# Substitutions in a minibinder against dTDP-4-dehydrorhamnose 3,5-epimerase

The target is dTDP-4-dehydrorhamnose 3,5-epimerase from Alphaproteobacteria, or possibly one domain of it. The site runs along its N-terminal segment and takes in neighbouring strands, loops and helices, as well as the C-terminal tail.

Target sequence: MPLLDYTLIKKEQLKGCLYDKEVFAELGIEEEFVQDNLSFSEAKGTLRGLHFQAPPLAQAKLIRCSRGCIYDVAVDIRKGSPTYGQWVGYELSAECGDQIYVPIGFAHGFITLEPYTEVAYKCSSNFSPDAEGSIHWNSCGITWPVSGKIVISEKDNVAQKIEDFESPFSYHV

The 83-residue starting binder: DLELEMVKIVQAFIQILLTGDFKSEESQKAYNKFLKFKVDFKKAYKKLRDDGDEAGLEKLYRESKPQFQELIEELLEAYEKEQ

A model of the two together, with the target as the first chain:
């Protein structure tokens, strides 16, 4: 199912944990996470994405904001999906404590809504620069909740547009 | 096309979740019912897919659609009372 695997985890469902394999399995998240990362952004309006890692090192991700606040987005990039190119966004903050599970086959990104924002995330496979891919942040119709200037890496700002993108992911019927 | 109808239902539900702030006990209970149903659905889907049971998948979609719709309505009602 296209969007069924994308999951909002409310703080109350965590039962006081940040991650517990049995708690998350009850929520349908049985992915084995092998790498934990921390992303720090000093400036408000820092945009990162949209990123993915291609098979055979495709990544599912578990996202939380450990300091500050972000608007987190995921885009369905599975070829043949009825929702190809469609996106979902959600505000994550350290104060709310919610988390997002982003399945394999989605491009992921966020924009910071506060300065000094930290994003902690788990990945289902290790980082591989050879498998790394990206799609331009402004090519998917995402309504980013900021006005004015953004802070973005040169690499992310020159990424290919979704209309020119040939996805390495296929939708399973 | 039952699969496309199910996709639209799930998309509507996700958008409701992402725009709502479910603080009441009633809305949290409704969300937990949806998550439990989603987990059960995903498990059944995976088994039928792995077995290549196309007729079983069609039946699963047909039977699950009204249950998802009812759960969404329950959540919306709880959310509206919260407002």
């Amino acid at each position: 199912m296209p969007l069924l695997d994308y999951t909002l985890i409310k703080k109350e469902q965590l039962k006081g944990c940040l991650y517990d394999k049995e708690v998350f399995a009850e929520l349908g998240i049985e992915e084995e996470f092998v790498q934990d990362n921390l992303s720090f952004s000093e400036a408000k309006g820092t945009l990162r994405g949209l990123h993915f890692q291609a098979p055979p090192l495709a990544q599912a991700k578990l996202i939380r904001c450990s300091r500050g606040c972000i608007y987190d987005v995921a885009v369905d990039i599975r070829k043949g999906s009825p929702t190809y190119g469609q996106w979902v966004g959600y505000e994550l903050s350290a104060e709310c404590g919610d988390q997002i599970y982003v399945p394999i086959g989605f491009a992921h990104g966020f924009i910071t809504l506060e300065p000094y924002t930290e994003v902690a995330y788990k990945c289902s496979s290790n980082f591989s620069p050879d498998a790394e891919g990206s799609i331009h942040w402004n090519s998917c119709g995402i309504t980013w909740p900021v006005s004015g200037k953004i802070v973005i890496s040169e690499k992310d700002n020159v990424a290919q547009k979704i209309e020119d993108f040939e996805s390495p992911f296929s939708y399973h019927v | 096309d039952l699969e496309l109808e199910m996709v639209k239902i799930v998309q509507a539900f996700i958008q409701i979740l992402l725009t709502g702030d479910f603080k009441s006990e009633e809305s949290q209970k409704a969300y937990n019912k949806f998550l439990k149903f989603k987990v059960d659905f995903k498990k059944a889907y995976k088994k039928l897919r792995d077995d290549g049971d196309e007729a079983g998948l069609e039946k699963l979609y047909r039977e699950s659609k009204p249950q998802f719709q009812e759960l969404i309505e329950e959540l919306l009602e709880a959310y509206e009372k919260e407002q």

The binder meets this site with its first two helices. Below, target residues are labelled as such, and all others are the binder's. Every structure and binding outcome here comes from computational prediction, not measurement.

## L18E+K42F

The first candidate, L18E+K42F, ranks level with the start, which is retained. In helix 1, Leu18 lies against target Val88 and Tyr90, whereas glutamate only grazes target Gly89. In helix 2, Phe42 rests against target Asp5 but loses lysine's salt bridge to it and hydrogen bond to target Gly28. The contacts do not explain why these losses are tolerated.

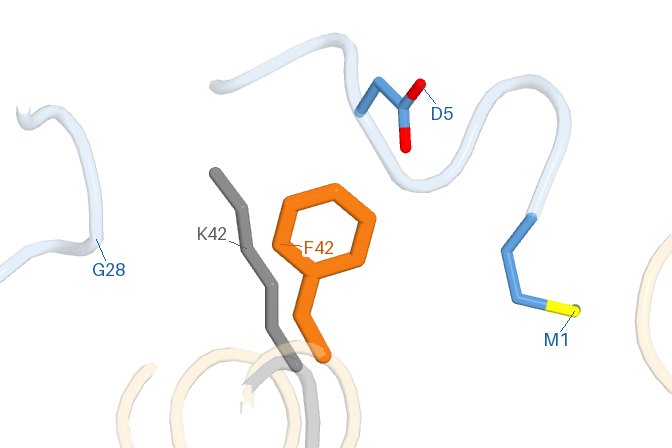
K42F near target Met1, Asp5 and Gly28, with the old side chain gray, the new one orange and target residues blue. Here and below, any dashes link polar atoms that lie close in one sampled model; only those that persist from model to model count as bonds in the text.

## L4M+V10L

Predicted binding is essentially unchanged by L4M+V10L, and neither substitution is kept. In helix 1, Met4 gives up a marginal contact with target Pro82. Val10 nestles against target Leu3 and Leu4, while the larger leucine merely brushes the latter.

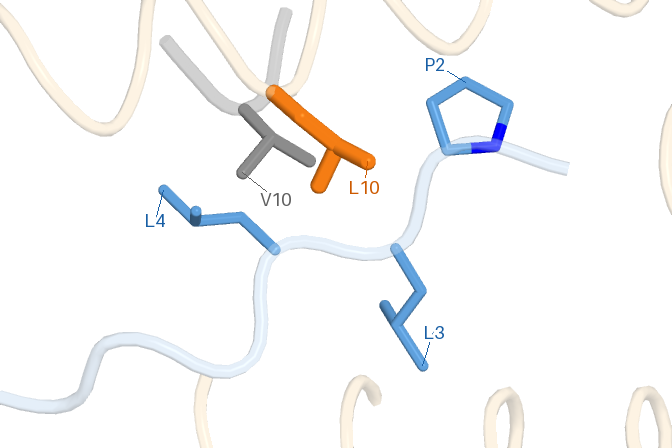
V10L beside target Pro2, Leu3 and Leu4.

## L17A

L17A is predicted to improve binding and gives the best design so far. Shortening this helix 1 side chain removes its packing against target Leu8, and Lys42 and Tyr45 lose hydrogen bonds to the target backbone. These losses offer no explanation for the gain.

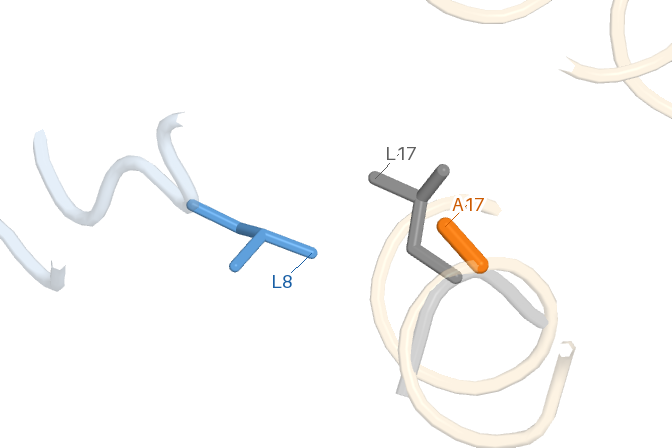
L17A beside target Leu8.

## Q28R

With Q28R the design ranks about the same, so the substitution is dropped. Gln28, in helix 2, just reaches target Glu12. Arginine could in principle pair with that carboxylate, but it forms no lasting contact.

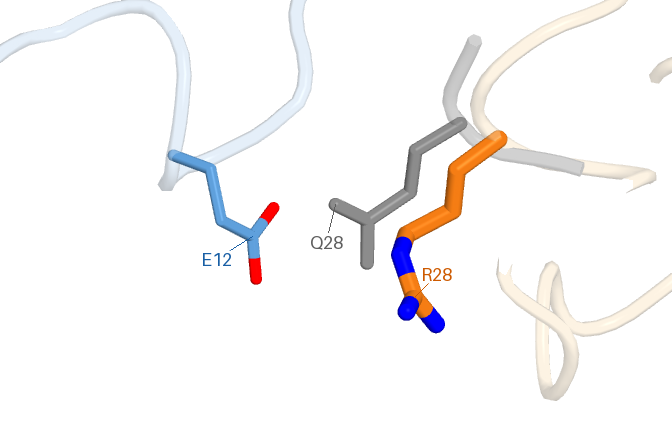
Q28R near target Glu12.

## E3L+Q15V

By the model, E3L+Q15V is about as likely to bind as the best design so far, and it is set aside. Helix 1 loses hydrogen bonds from Glu3 to target Tyr171 and from Gln15 to the backbone of target Trp87. Leu3 instead meets target Pro2 and Val173, and Val15 skims target Val88, so nonpolar contact may offset the loss.

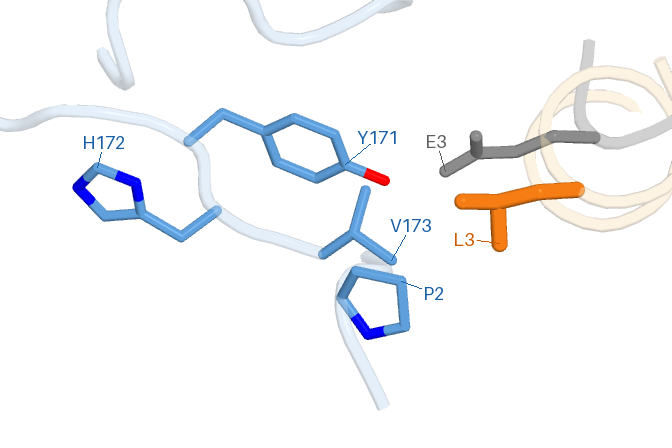
E3L among target Pro2, Tyr171, His172 and Val173.

## Q11R+Q28I

Q11R+Q28I is far superior by the score, and both substitutions are carried forward. In helix 1, Arg11 does what glutamine did, touching target Leu3 and hydrogen bonding to target Gln86. Ile28 turns a marginal contact into packing against target Lys10 and Glu12, plausibly along their aliphatic stems. Nearby, Phe22 gains a backbone hydrogen bond to target Lys10. The contacts point toward Ile28, although this pair cannot separate the effects.

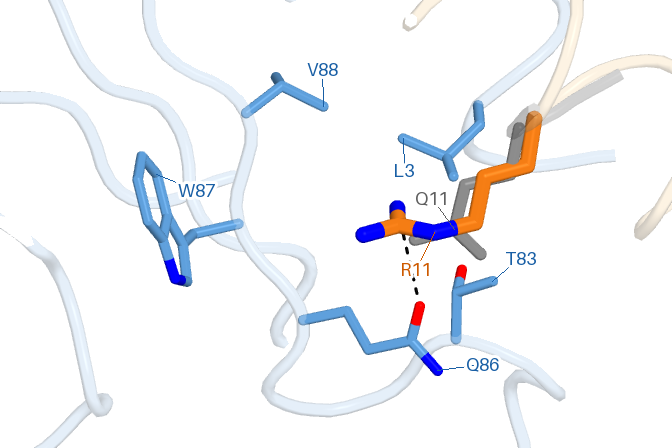
Q11R with target Leu3, Thr83, Gln86, Trp87 and Val88.

## D21P+K46Y

D21P+K46Y is expected to be a much weaker binder and is discarded. Loop residue Asp21 lightly touches target Lys10, a contact that proline loses. In helix 2, tyrosine replaces an unengaged lysine and hydrogen bonds to target Asp5. Proline removes a charge and restricts the backbone, either of which might unsettle the loop.

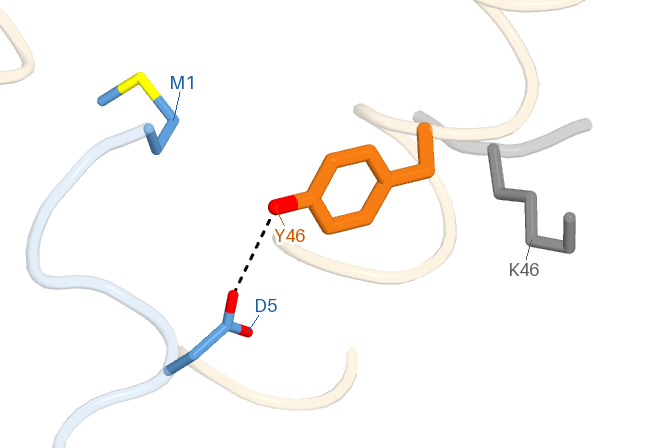
K46Y near target Met1 and Asp5.

## K46Y

Alone, K46Y ranks alongside the best design so far and is not adopted. Tyr46 again bonds to target Asp5, while Glu3 loses its bond to target Tyr171. Because tyrosine is tolerated, the preceding drop probably stems from D21P.

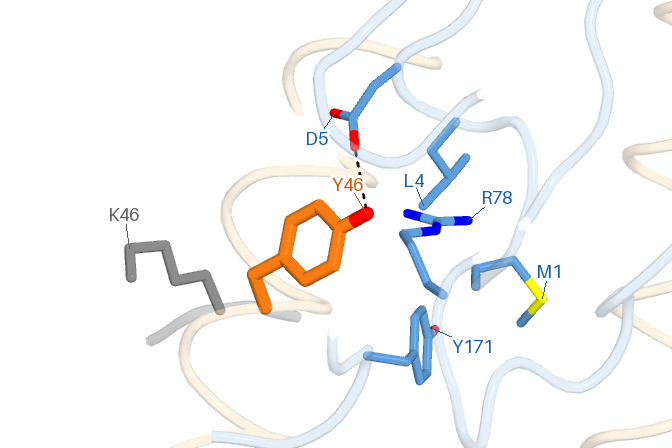
K46Y near target Met1, Leu4 and Asp5, with the old binder laid onto the new pose.

## I14R+I28F

I14R+I28F is predicted to impair binding severely, so both isoleucines stay. Ile14, in helix 1, sits against target Leu3 and Tyr6, and Ile28 against target Lys10 and Glu12. The candidate cannot be placed reliably on the target, leaving its contacts unknown. A charge in the nonpolar patch or excess bulk at position 28 could be responsible.

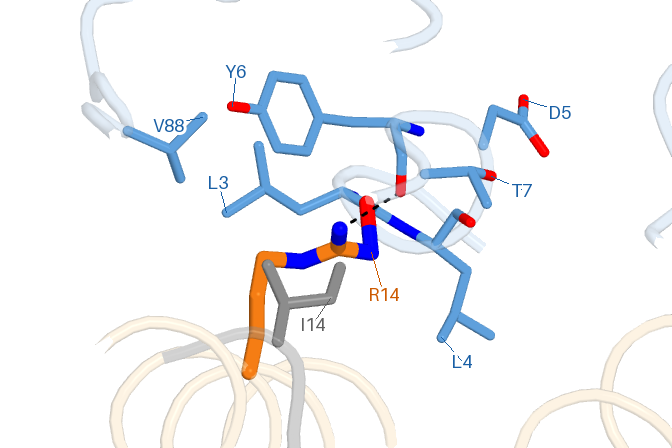
I14R with target Leu3, Tyr6 and Val88.

## E3Y+A17V

E3Y+A17V ranks better and becomes the best design so far. Tyr3 preserves glutamate's hydrogen bond to target Tyr171 while packing among target Met1, Pro82, Tyr171 and Val173, a mostly nonpolar group suited to an aromatic ring. Val17 settles against target Leu8, which alanine scarcely reaches. Either substitution may contribute, though the earlier Leu17 also made that contact without apparent benefit.

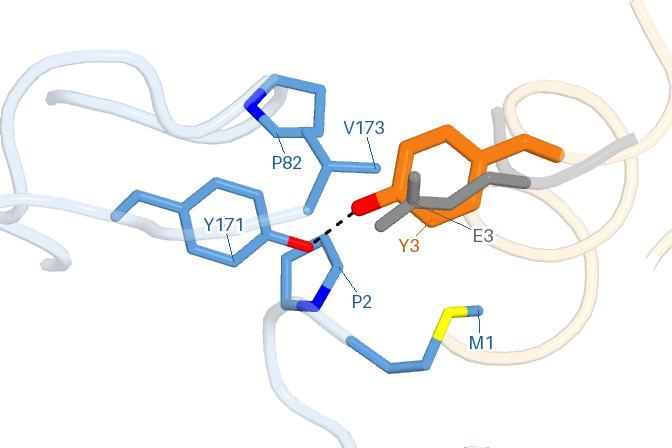
E3Y among target Met1, Pro2, Pro82, Tyr171 and Val173.

## R11Q+E70A

R11Q+E70A is comparable by the score and is not kept. Gln11 retains the hydrogen bond to target Gln86 and leans on target Thr83 in place of target Leu3. Position 70, in helix 3, has no stable contact either way. Arginine thus seems dispensable, which supports Ile28 as the likelier source of the earlier large gain.

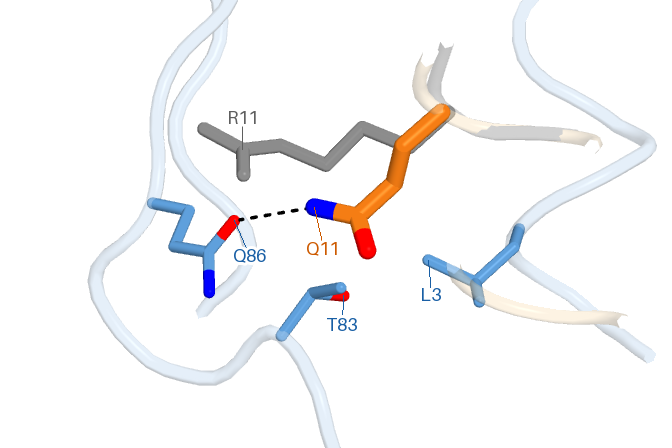
R11Q beside target Leu3, Thr83 and Gln86.

## L4E+K38E

By the model, L4E+K38E is far less likely to bind, and it is rejected. Lys38, in helix 2, hydrogen bonds to target Thr7 and the backbone of target Leu4. Glutamate keeps the packing against target Leu4 but loses both bonds, probably because a carboxylate cannot replace a donor. Glu4 also loses a faint contact with target Pro82 and may share the responsibility.

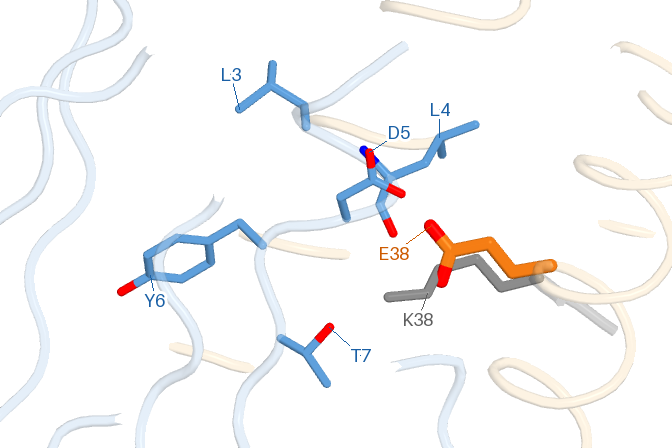
K38E along target residues Leu3 to Thr7.

## Y3W+I14L

Y3W+I14L leaves predicted binding much as it is, and neither substitution is retained. Trp3 contacts target Pro2, Pro82 and Tyr171 but lacks tyrosine's hydrogen bond, while Leu14 touches target Leu3 as isoleucine does. Both positions appear to accept conservative replacements.

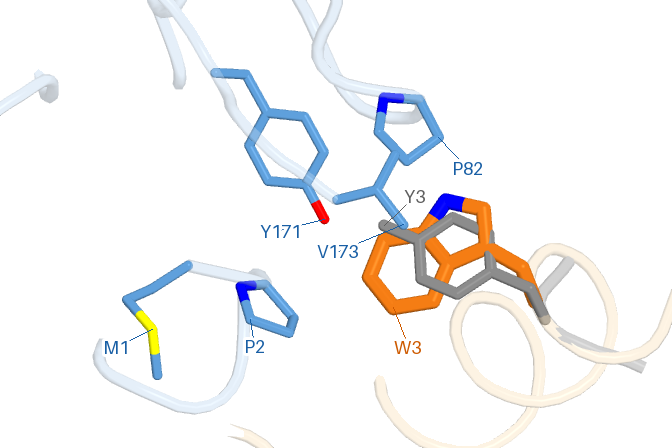
Y3W among target Met1, Pro2, Pro82, Tyr171 and Val173.

## G20Q+K46Y

A stronger binder is expected from G20Q+K46Y, and both substitutions are carried forward. Tyr46 again adds a hydrogen bond to target Asp5, and Met6 and Val7 gain contact with target Met1. Loop position 20 has no stable target contact before or after. Since K46Y alone was neutral in an earlier background, Gln20 may help indirectly, perhaps by reducing loop flexibility, but the contacts do not settle this.

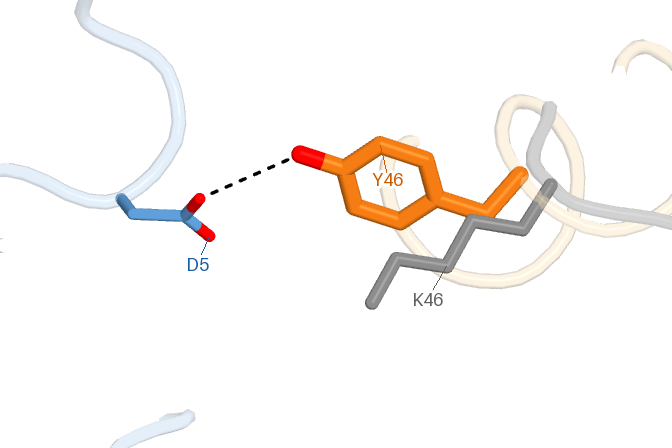
K46Y beside target Asp5.

## I28W+R49E

I28W+R49E ranks far worse and is discarded. Trp28 still lies against target Lys10 and Glu12. In helix 2, Arg49 hydrogen bonds to the backbone of target His172 and rests on target Val173, whereas glutamate only grazes the histidine. Asp21 also loses a salt bridge to target Lys10. A loosened hold on the tail, crowding by tryptophan, or both could explain the drop.

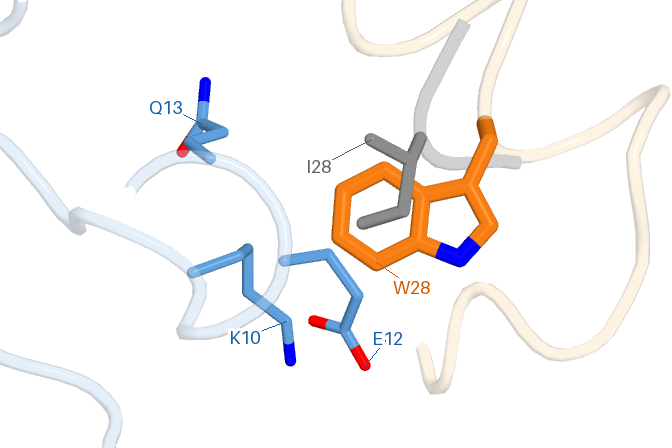
I28W near target Lys10, Glu12 and Gln13.

## K42E+Y46H

K42E+Y46H is inferior by the score and is not kept. Glu42 trades lysine's salt bridge to target Asp5 and hydrogen bond to target Gly28 for contacts with target Leu3 and Leu4. His46 touches target Pro2 instead of bonding to target Asp5, and helix 1 loses contact with target Met1. Because Phe42 was tolerated in an earlier pair, a negative charge near target Asp5 may matter more than the missing salt bridge.

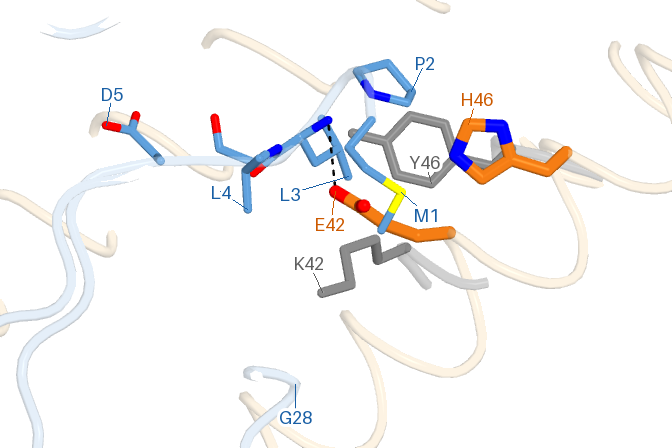
K42E+Y46H with target residues Met1 to Asp5 and Gly28.

## The resulting design

The best design overall is the G20Q+K46Y candidate. It carries E3Y+Q11R+L17V+G20Q+Q28I+K46Y relative to the start, ranks far better than it, and has a confidently predicted interface.

Final sequence: DLYLEMVKIVRAFIQIVLTQDFKSEESIKAYNKFLKFKVDFKKAYYKLRDDGDEAGLEKLYRESKPQFQELIEELLEAYEKEQ

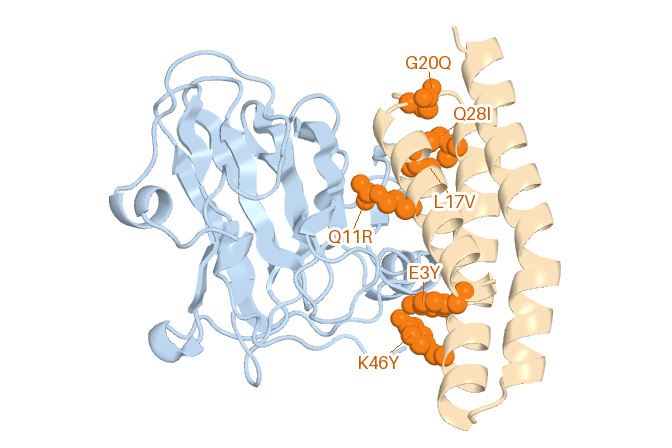
The final complex, with the target pale blue, the binder pale orange and side chains that differ from the start as orange spheres.

## What the target wants from a binder

Along helix 1, the predictions favor a largely nonpolar face. An aromatic residue at position 3 sits between the target's termini, and aliphatic residues at 7, 10, 14 and 17 follow its N-terminal segment, with 17 preferably smaller than leucine. Arginine or glutamine at 11 supplies a hydrogen bond to target Gln86.

Along helix 2, they favor isoleucine at 28, followed by hydrogen bond donors: Tyr31 and Asn32, which were never varied, then Lys38, Lys42, Tyr46 and Arg49. The connecting loop does best with Gln20 and Asp21.

The predictions disfavor glutamate at 38, 42 or 49, arginine at 14, proline at 21 and large aromatics at 28. Each was tried alongside another substitution, so these warnings are inferences, with the one against Pro21 the best supported.